# Shaping a helical minibinder against arsenate reductase

The target is an arsenate reductase from Flavobacteriaceae. Its site includes loop residues Arg56, Arg57, Lys88 and Gly101 to Ser103, bordered by helices carrying Ala52, Gln59, Gln62, Lys67 and Lys104 to Val106. Every structure and outcome here is a computational prediction, untested by experiment.

Target sequence: MKKVLYLSTCNTCKRILSEVNTEGFELQDTKKTPASKEDIELLRQHVDSYEALINRRAQLWQKRGLKNQDLSEEDYKALLLEHYSFIKRPIFIDGNQVFIGNSKKVVEALKVHLGE

The starting binder has 93 residues and meets the site mainly through helices 1 and 2: MKFKSIKEFFEYRLDRYEDIYWYAHQKFLYFKEKGIKVSKEYQNSLDELDSIIMDYEMVLRAGMDEKEFYALYDHFMKVFKKLDKIIKETEAQ

Predicted starting complex, target first:
Amino acid sequence: MKKVLYLSTCNTCKRILSEVNTEGFELQDTKKTPASKEDIELLRQHVDSYEALINRRAQLWQKRGLKNQDLSEEDYKALLLEHYSFIKRPIFIDGNQVFIGNSKKVVEALKVHLGE
Amino acid sequence: MKFKSIKEFFEYRLDRYEDIYWYAHQKFLYFKEKGIKVSKEYQNSLDELDSIIMDYEMVLRAGMDEKEFYALYDHFMKVFKKLDKIIKETEAQ
């Protein structure tokens, strides 16, 4: 599977997509087509928890005061399925390799992987 | 402020960085709502803070050494200092 989960209104996503060769990748705008349950379960295999997939800078995360709540893994999974803003972005899936988020370390590894 | 471990201290710092990001992002949204012009550098600086916070979060989960945390702190503070200046200039419009 070669897929990118991104948000079309996110400047960081646009910049990263412009800096790498996405030929052969299905580009999925999570605002139009949210990450599926299958996508979330695949990603879970590459991280230690559903919490690790959460974008803590999402407006809804802050407005609901979620950092002050004692959330279970099931709660985190439900949030990831509820609204596109809760998942870290962008996410590149290339077979067994997954690159999650916009950190310099991850983007550098992505560029190396894609031969940029 | 009392911390049982160096890891707990770095977790506290992460929360503070997220608070700073939230503050700056809320002001960005406020300026946009009021029709006040915001610079591209404002958005770029917000994006850079977000990236540094994500690097910090990854280092914290990987259990890396203190030197990396201090380097990320220095970088965060440089970007925030620039962003704070941009916020003040935007307010003065």

Each mutant is made from the running best and compared with it.

## Helix 2 and the Ser103 loop

The first mutant is D55T. In helix 2, the binder's Asp55 hydrogen-bonds to the target's Ser103 and to the backbone of Lys104 and Lys105. The mutant ranks far lower, and no reliable bound arrangement emerges. A carboxylate suits the exposed backbone NH groups at the start of a helix, and threonine probably cannot replace it.

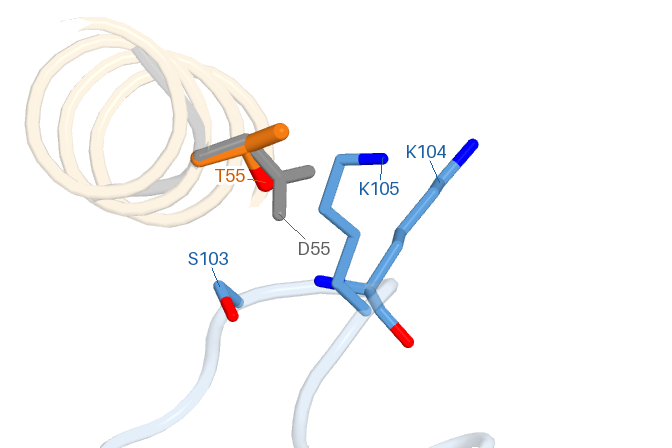
D55T laid onto the earlier design's pose beside target Ser103, Lys104 and Lys105, with the old side chain gray, the new one orange and target residues blue. The close-ups each come from a single predicted structure, whose polar contacts are dashed; only those that persist from model to model count as bonds in the text.

Next door, M54E replaces a methionine lying against the target's Lys88 and Gly101 to Ser103. Predicted binding is greatly improved, and this becomes the running best. Glu54 forms a salt bridge with target Arg57 and hydrogen-bonds to the backbone of Asn102 and Ser103, although binder Glu18 loses its own bridge to Arg57. Glutamate seems to keep methionine's reach while satisfying polar groups that methionine merely covered.

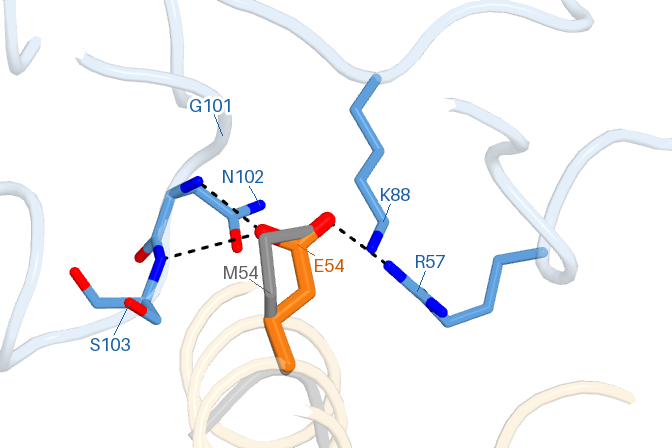
M54E with target Arg57, Lys88 and Gly101 to Ser103.

## Helix 1 and the edges of the site

H25N alters a helix 1 histidine that, in the running best, only grazes the target's Gln59. The mutant ranks higher and is carried forward. Asparagine makes equally faint contact, so the contacts do not explain the gain.

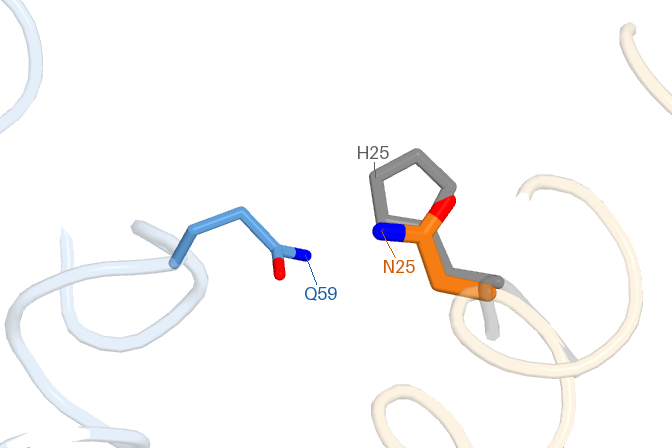
H25N beside target Gln59.

W22L+E68Y changes a tryptophan resting on the target's Gln59, Gln62 and Lys63, along with a helix 3 glutamate paired with target Lys105. Predicted binding is weaker. Leu22 touches target Arg57 and Gln62, while Tyr68 lies against Lys105 with no charge to offer. The lost salt bridge or the smaller side chain at 22 could be responsible.

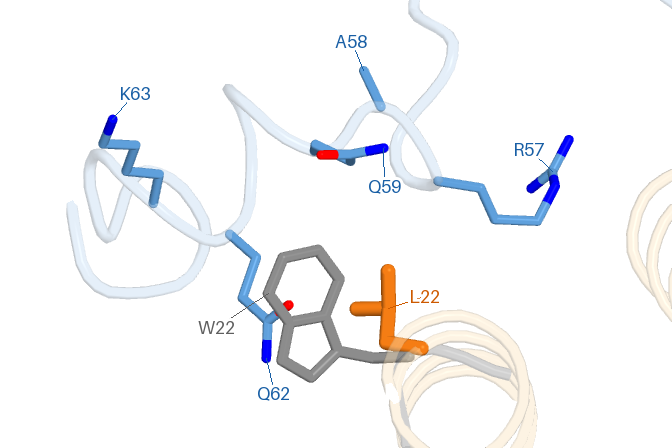
W22L with target Arg57, Gln59, Gln62 and Lys63.

In Y21F+R61K, the outgoing tyrosine of helix 1 leans on the target's Arg57, and the outgoing arginine of helix 2 on its Ala52. The pair ranks lower. Phe21 still meets Arg57, but Lys61 finds no lasting partner, and binder Gln26 loses a hydrogen bond to target Gln59. The missing hydroxyl and the missing guanidinium are both plausible causes.

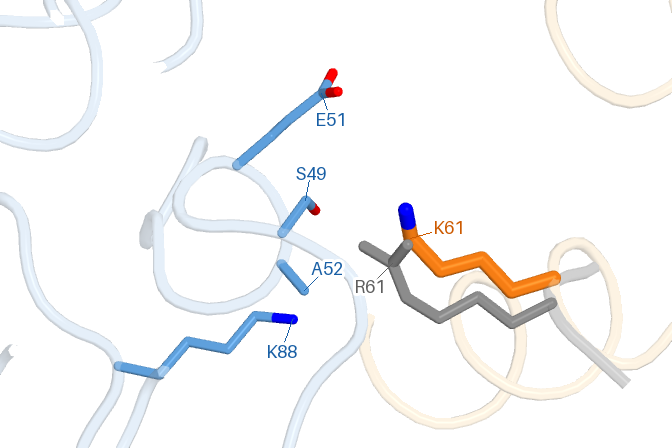
R61K near target Ser49, Glu51, Ala52 and Lys88.

## Around Arg56, Arg57 and the neighbouring loop

Y21I+E54L removes both the ring against target Arg57 and the glutamate linking that arginine to the Asn102 and Ser103 backbone. Predicted binding is sharply reduced, and the binder has no dependable placement. Leucine cannot make glutamate's polar bonds, though isoleucine may share the blame.

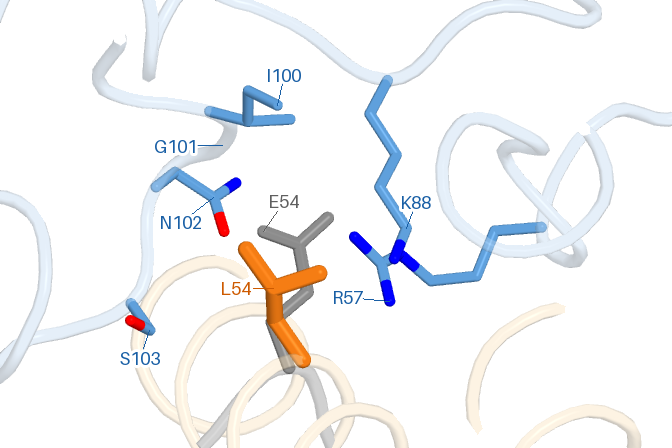
E54L with target Arg57, Lys88 and Ile100 to Ser103.

M58D puts an acid in place of a helix 2 methionine that touches the target's Lys105 and Val106. Predicted binding is essentially unchanged, so the running best keeps Met58. Asp58 gives up those contacts for a hydrogen bond to target Ser103, apparently a roughly even trade.

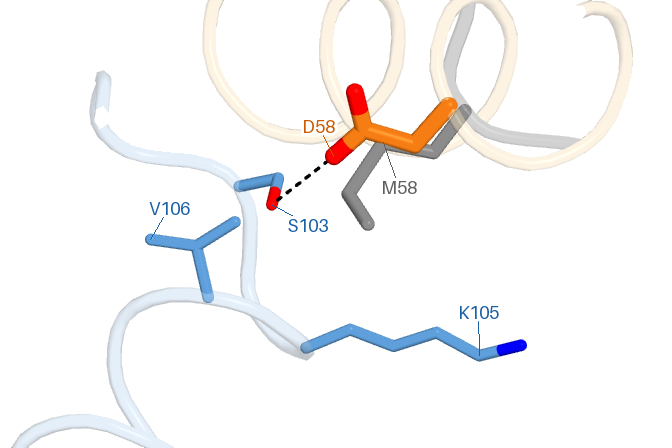
M58D with target Ser103, Lys105 and Val106.

E18D+W22H shortens a helix 1 glutamate lying along target Arg56 and replaces the tryptophan over Gln59, Gln62 and Lys63. This mutant ranks higher, and both substitutions join the running best. Asp18 forms salt bridges with target Arg56 and Arg57. His22 hydrogen-bonds to the Arg56 backbone and touches Arg57 and Gln62, while binder Leu29 settles against target Gln59. Better polar pairing with the arginine loop is a likely reason, but neither substitution can be credited alone.

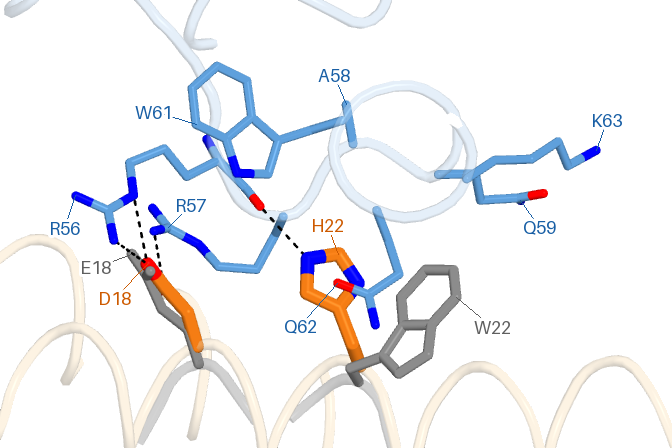
W22H and E18D with target Arg56, Arg57, Gln59, Gln62 and Lys63.

D55Y sets an aromatic ring where aspartate engages the target's Ser103 and the backbone of Lys104 and Lys105. Predicted binding is reduced. Tyr55 rests on Lys105 without those hydrogen bonds, and binder Glu68 loses its salt bridge to that lysine. As with threonine, the absent carboxylate is the likely problem.

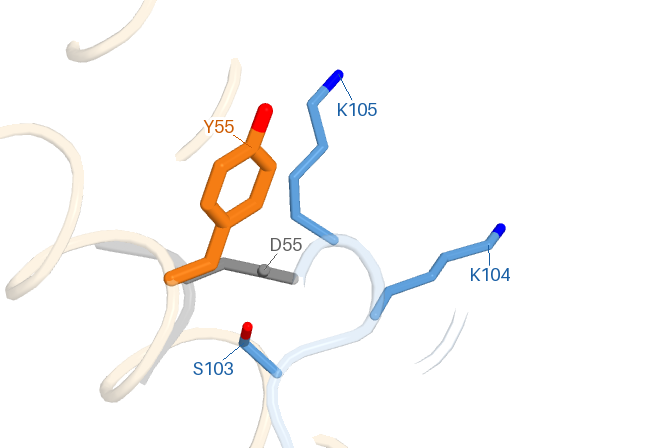
D55Y with target Ser103, Lys104 and Lys105.

H22L+E54T takes away the histidine bonded to the target's Arg56 backbone and the glutamate spanning Arg57 and the Ser103 loop. The result ranks much lower. Leu22 touches target Arg57 and Gln62 but cannot bond to the backbone. Thr54 hydrogen-bonds to Arg57 and Asn102, yet lacks the salt bridge and backbone bonds, and binder Glu57 loses its bridge to target Arg57. A short, neutral side chain seems a poor stand-in at 54, although the two effects are not separated.

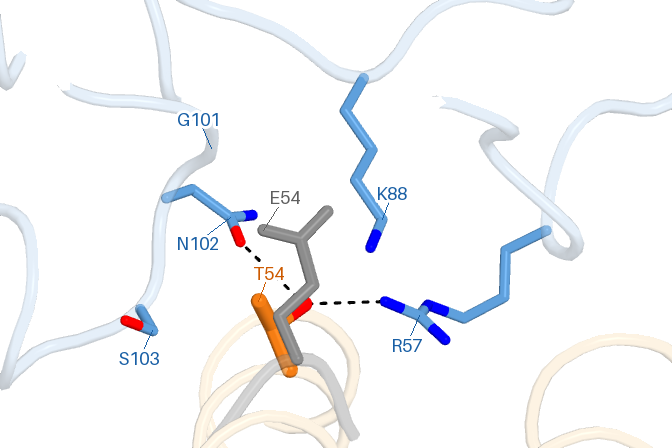
E54T with target Arg57, Lys88 and Gly101 to Ser103.

Y21N changes only the tyrosine lying against target Arg57. Predicted binding is much weaker. Asn21 still reaches the arginine, but binder His22 loses both its contact there and its bond to the target's Arg56 backbone. The ring, a good stacking partner for guanidinium, may hold this loop in register with helix 1.

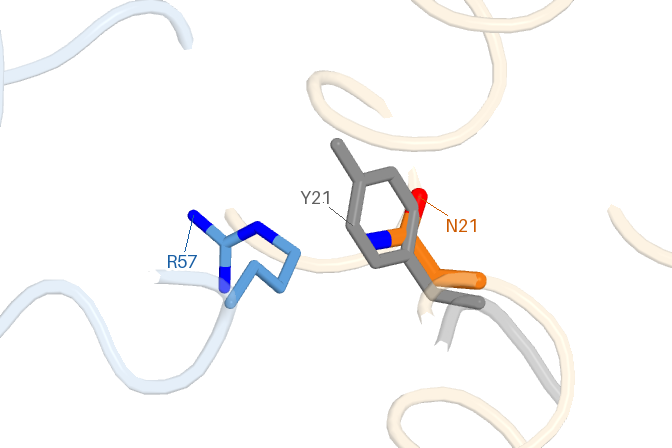
Y21N beside target Arg57.

With E54W, the largest side chain replaces the glutamate bonded to target Arg57 and the loop backbone. It ranks far below the running best. Trp54 spreads over the target's Arg57, Lys88, Arg89 and Gly101 to Ser103, but makes no salt bridge or hydrogen bond. Binder Asp55 also loses its bonds to target Ser103 and the Lys105 backbone. Broader coverage apparently cannot repay the polar losses.

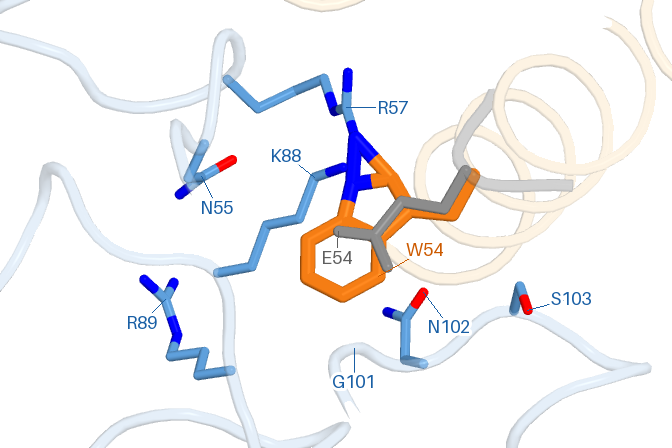
E54W with target Arg57, Lys88, Arg89 and Gly101 to Ser103.

H22S+S51Q exchanges the histidine at the target's Arg56 and Arg57, plus a helix 2 serine bonded to the backbone of its Asn102. Here the ranking is lower. Ser22 retains only the contact with target Gln62. Gln51 keeps the backbone bond and extends to Ser103 and Lys104, while binder Asp55 loses its bond to Ser103. Serine may be too short, or glutamine may crowd the loop.

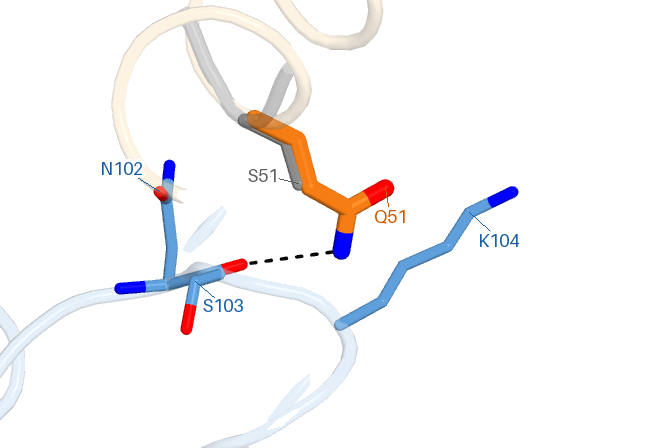
S51Q with target Asn102, Ser103 and Lys104.

## Facing Arg57 and Lys88

L29Y+E57L replaces a helix 1 leucine against target Gln59 and a helix 2 glutamate that bridges target Arg57 and Lys88. Predicted binding is markedly reduced. Tyr29 keeps the Gln59 contact, whereas Leu57 hardly reaches Lys88. Binder Glu54 picks up a bridge to that lysine and loses its bond to the target's Asn102 backbone. The missing charge is the likelier cause, though tyrosine's part is unknown.

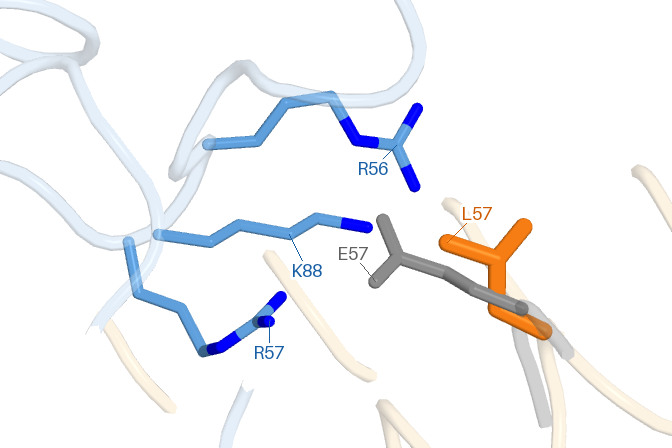
E57L with target Arg56, Arg57 and Lys88.

E57I+M58A removes the same bridging glutamate, together with the methionine on the target's Lys105 and Val106. It ranks far lower. Ile57 only brushes target Arg57 and Lys88, and Ala58 makes no stable contact. Binder Glu54 again bridges Lys88 and releases the Asn102 backbone. The repeated pattern suggests that an acid at 57 leaves Glu54 free to grip the loop, although trimming Met58 may also matter.

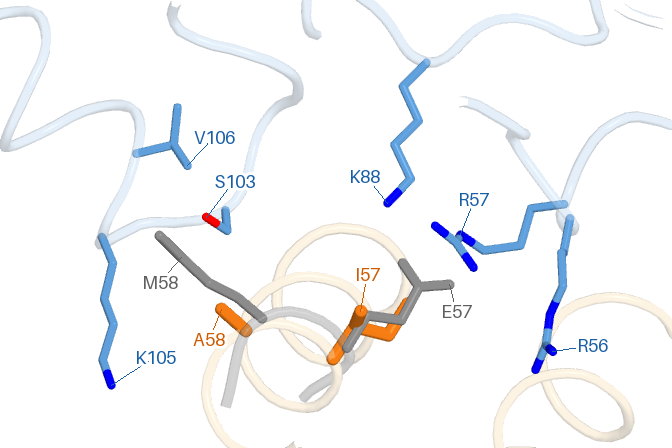
E57I and M58A with target Arg57, Lys88, Lys105 and Val106.

Y21A cuts the tyrosine against target Arg57 down to a methyl group. Predicted binding is far weaker. Ala21 still touches the arginine, and binder Gln43 and Asp47 gain contacts with target Asn11 and Thr12. However, binder His22 lets go of the arginine loop just as it does with Asn21, supporting the idea that the ring organizes its neighbours.

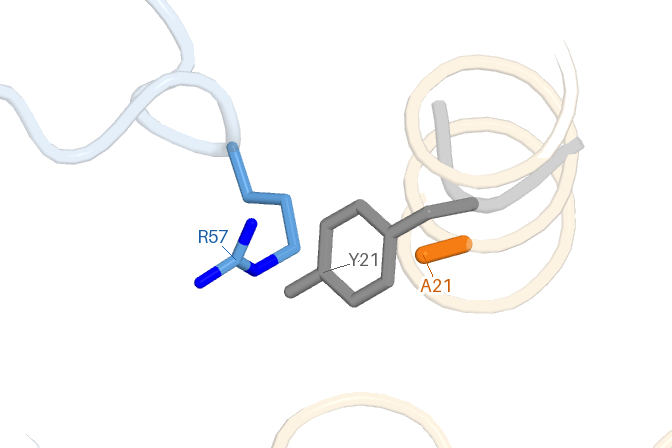
Y21A beside target Arg57.

D18E+E54Y lengthens the aspartate paired with target Arg56 and Arg57 and replaces the glutamate bonded to Arg57 and the Ser103 loop. The mutant ranks much lower. Glu18 keeps a salt bridge only with Arg57. Tyr54 covers the target's Arg57, Lys88, Asn102 and Ser103 without glutamate's polar bonds. The resemblance to E54W points toward position 54, though Glu18 may contribute.

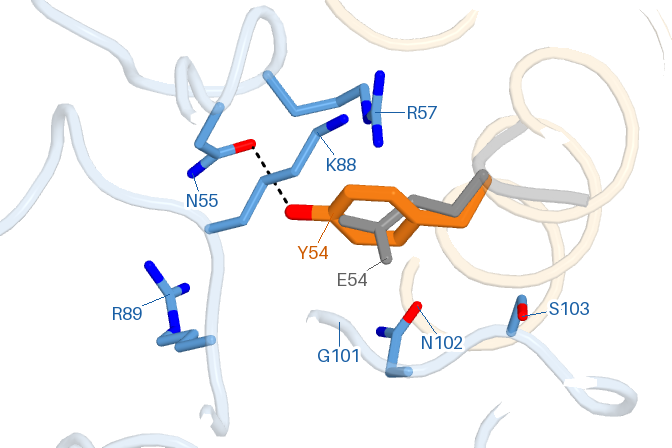
E54Y with target Arg57, Lys88, Arg89 and Gly101 to Ser103.

## What the site wants

The best design overall carries E18D+W22H+H25N+M54E. It ranks far higher than the start, and its interface is predicted with confidence.

Final sequence: MKFKSIKEFFEYRLDRYDDIYHYANQKFLYFKEKGIKVSKEYQNSLDELDSIIEDYEMVLRAGMDEKEFYALYDHFMKVFKKLDKIIKETEAQ

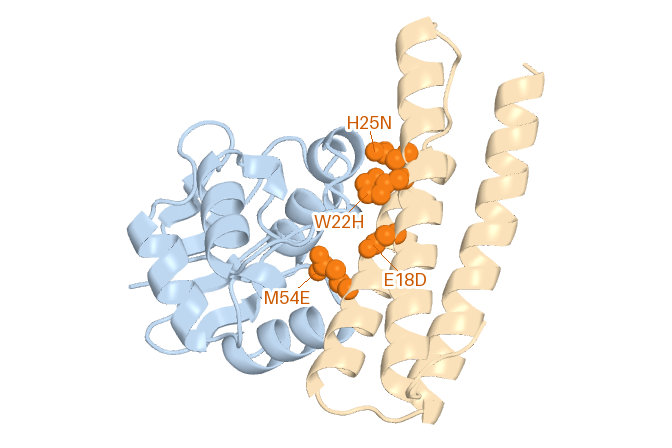
The final complex, with the target pale blue, the binder pale orange and side chains that differ from the start as orange spheres.

The predictions favor precisely placed acids on the binder's helix 2. Glu54 ties target Arg57 to the Asn102 and Ser103 backbone, and Asp55 meets Ser103 and the start of the following helix. Glu57 pairs with target Arg57 and Lys88, though its replacements always come with a second substitution.

On helix 1, they favor tyrosine at 21 against target Arg57, with Asp18 and His22 together engaging the arginine loop. Asn25 is preferred for no evident reason, and position 58 accepts methionine or aspartate. Binder Ser51, Arg61 and Glu68 are reasonable to keep, on the weaker evidence of paired substitutions.

The predictions disfavor small side chains at 21 and uncharged ones at 54, 55 and probably 57. On this basic, polar surface, added bulk appears to be a poor exchange for well-placed salt bridges and backbone hydrogen bonds.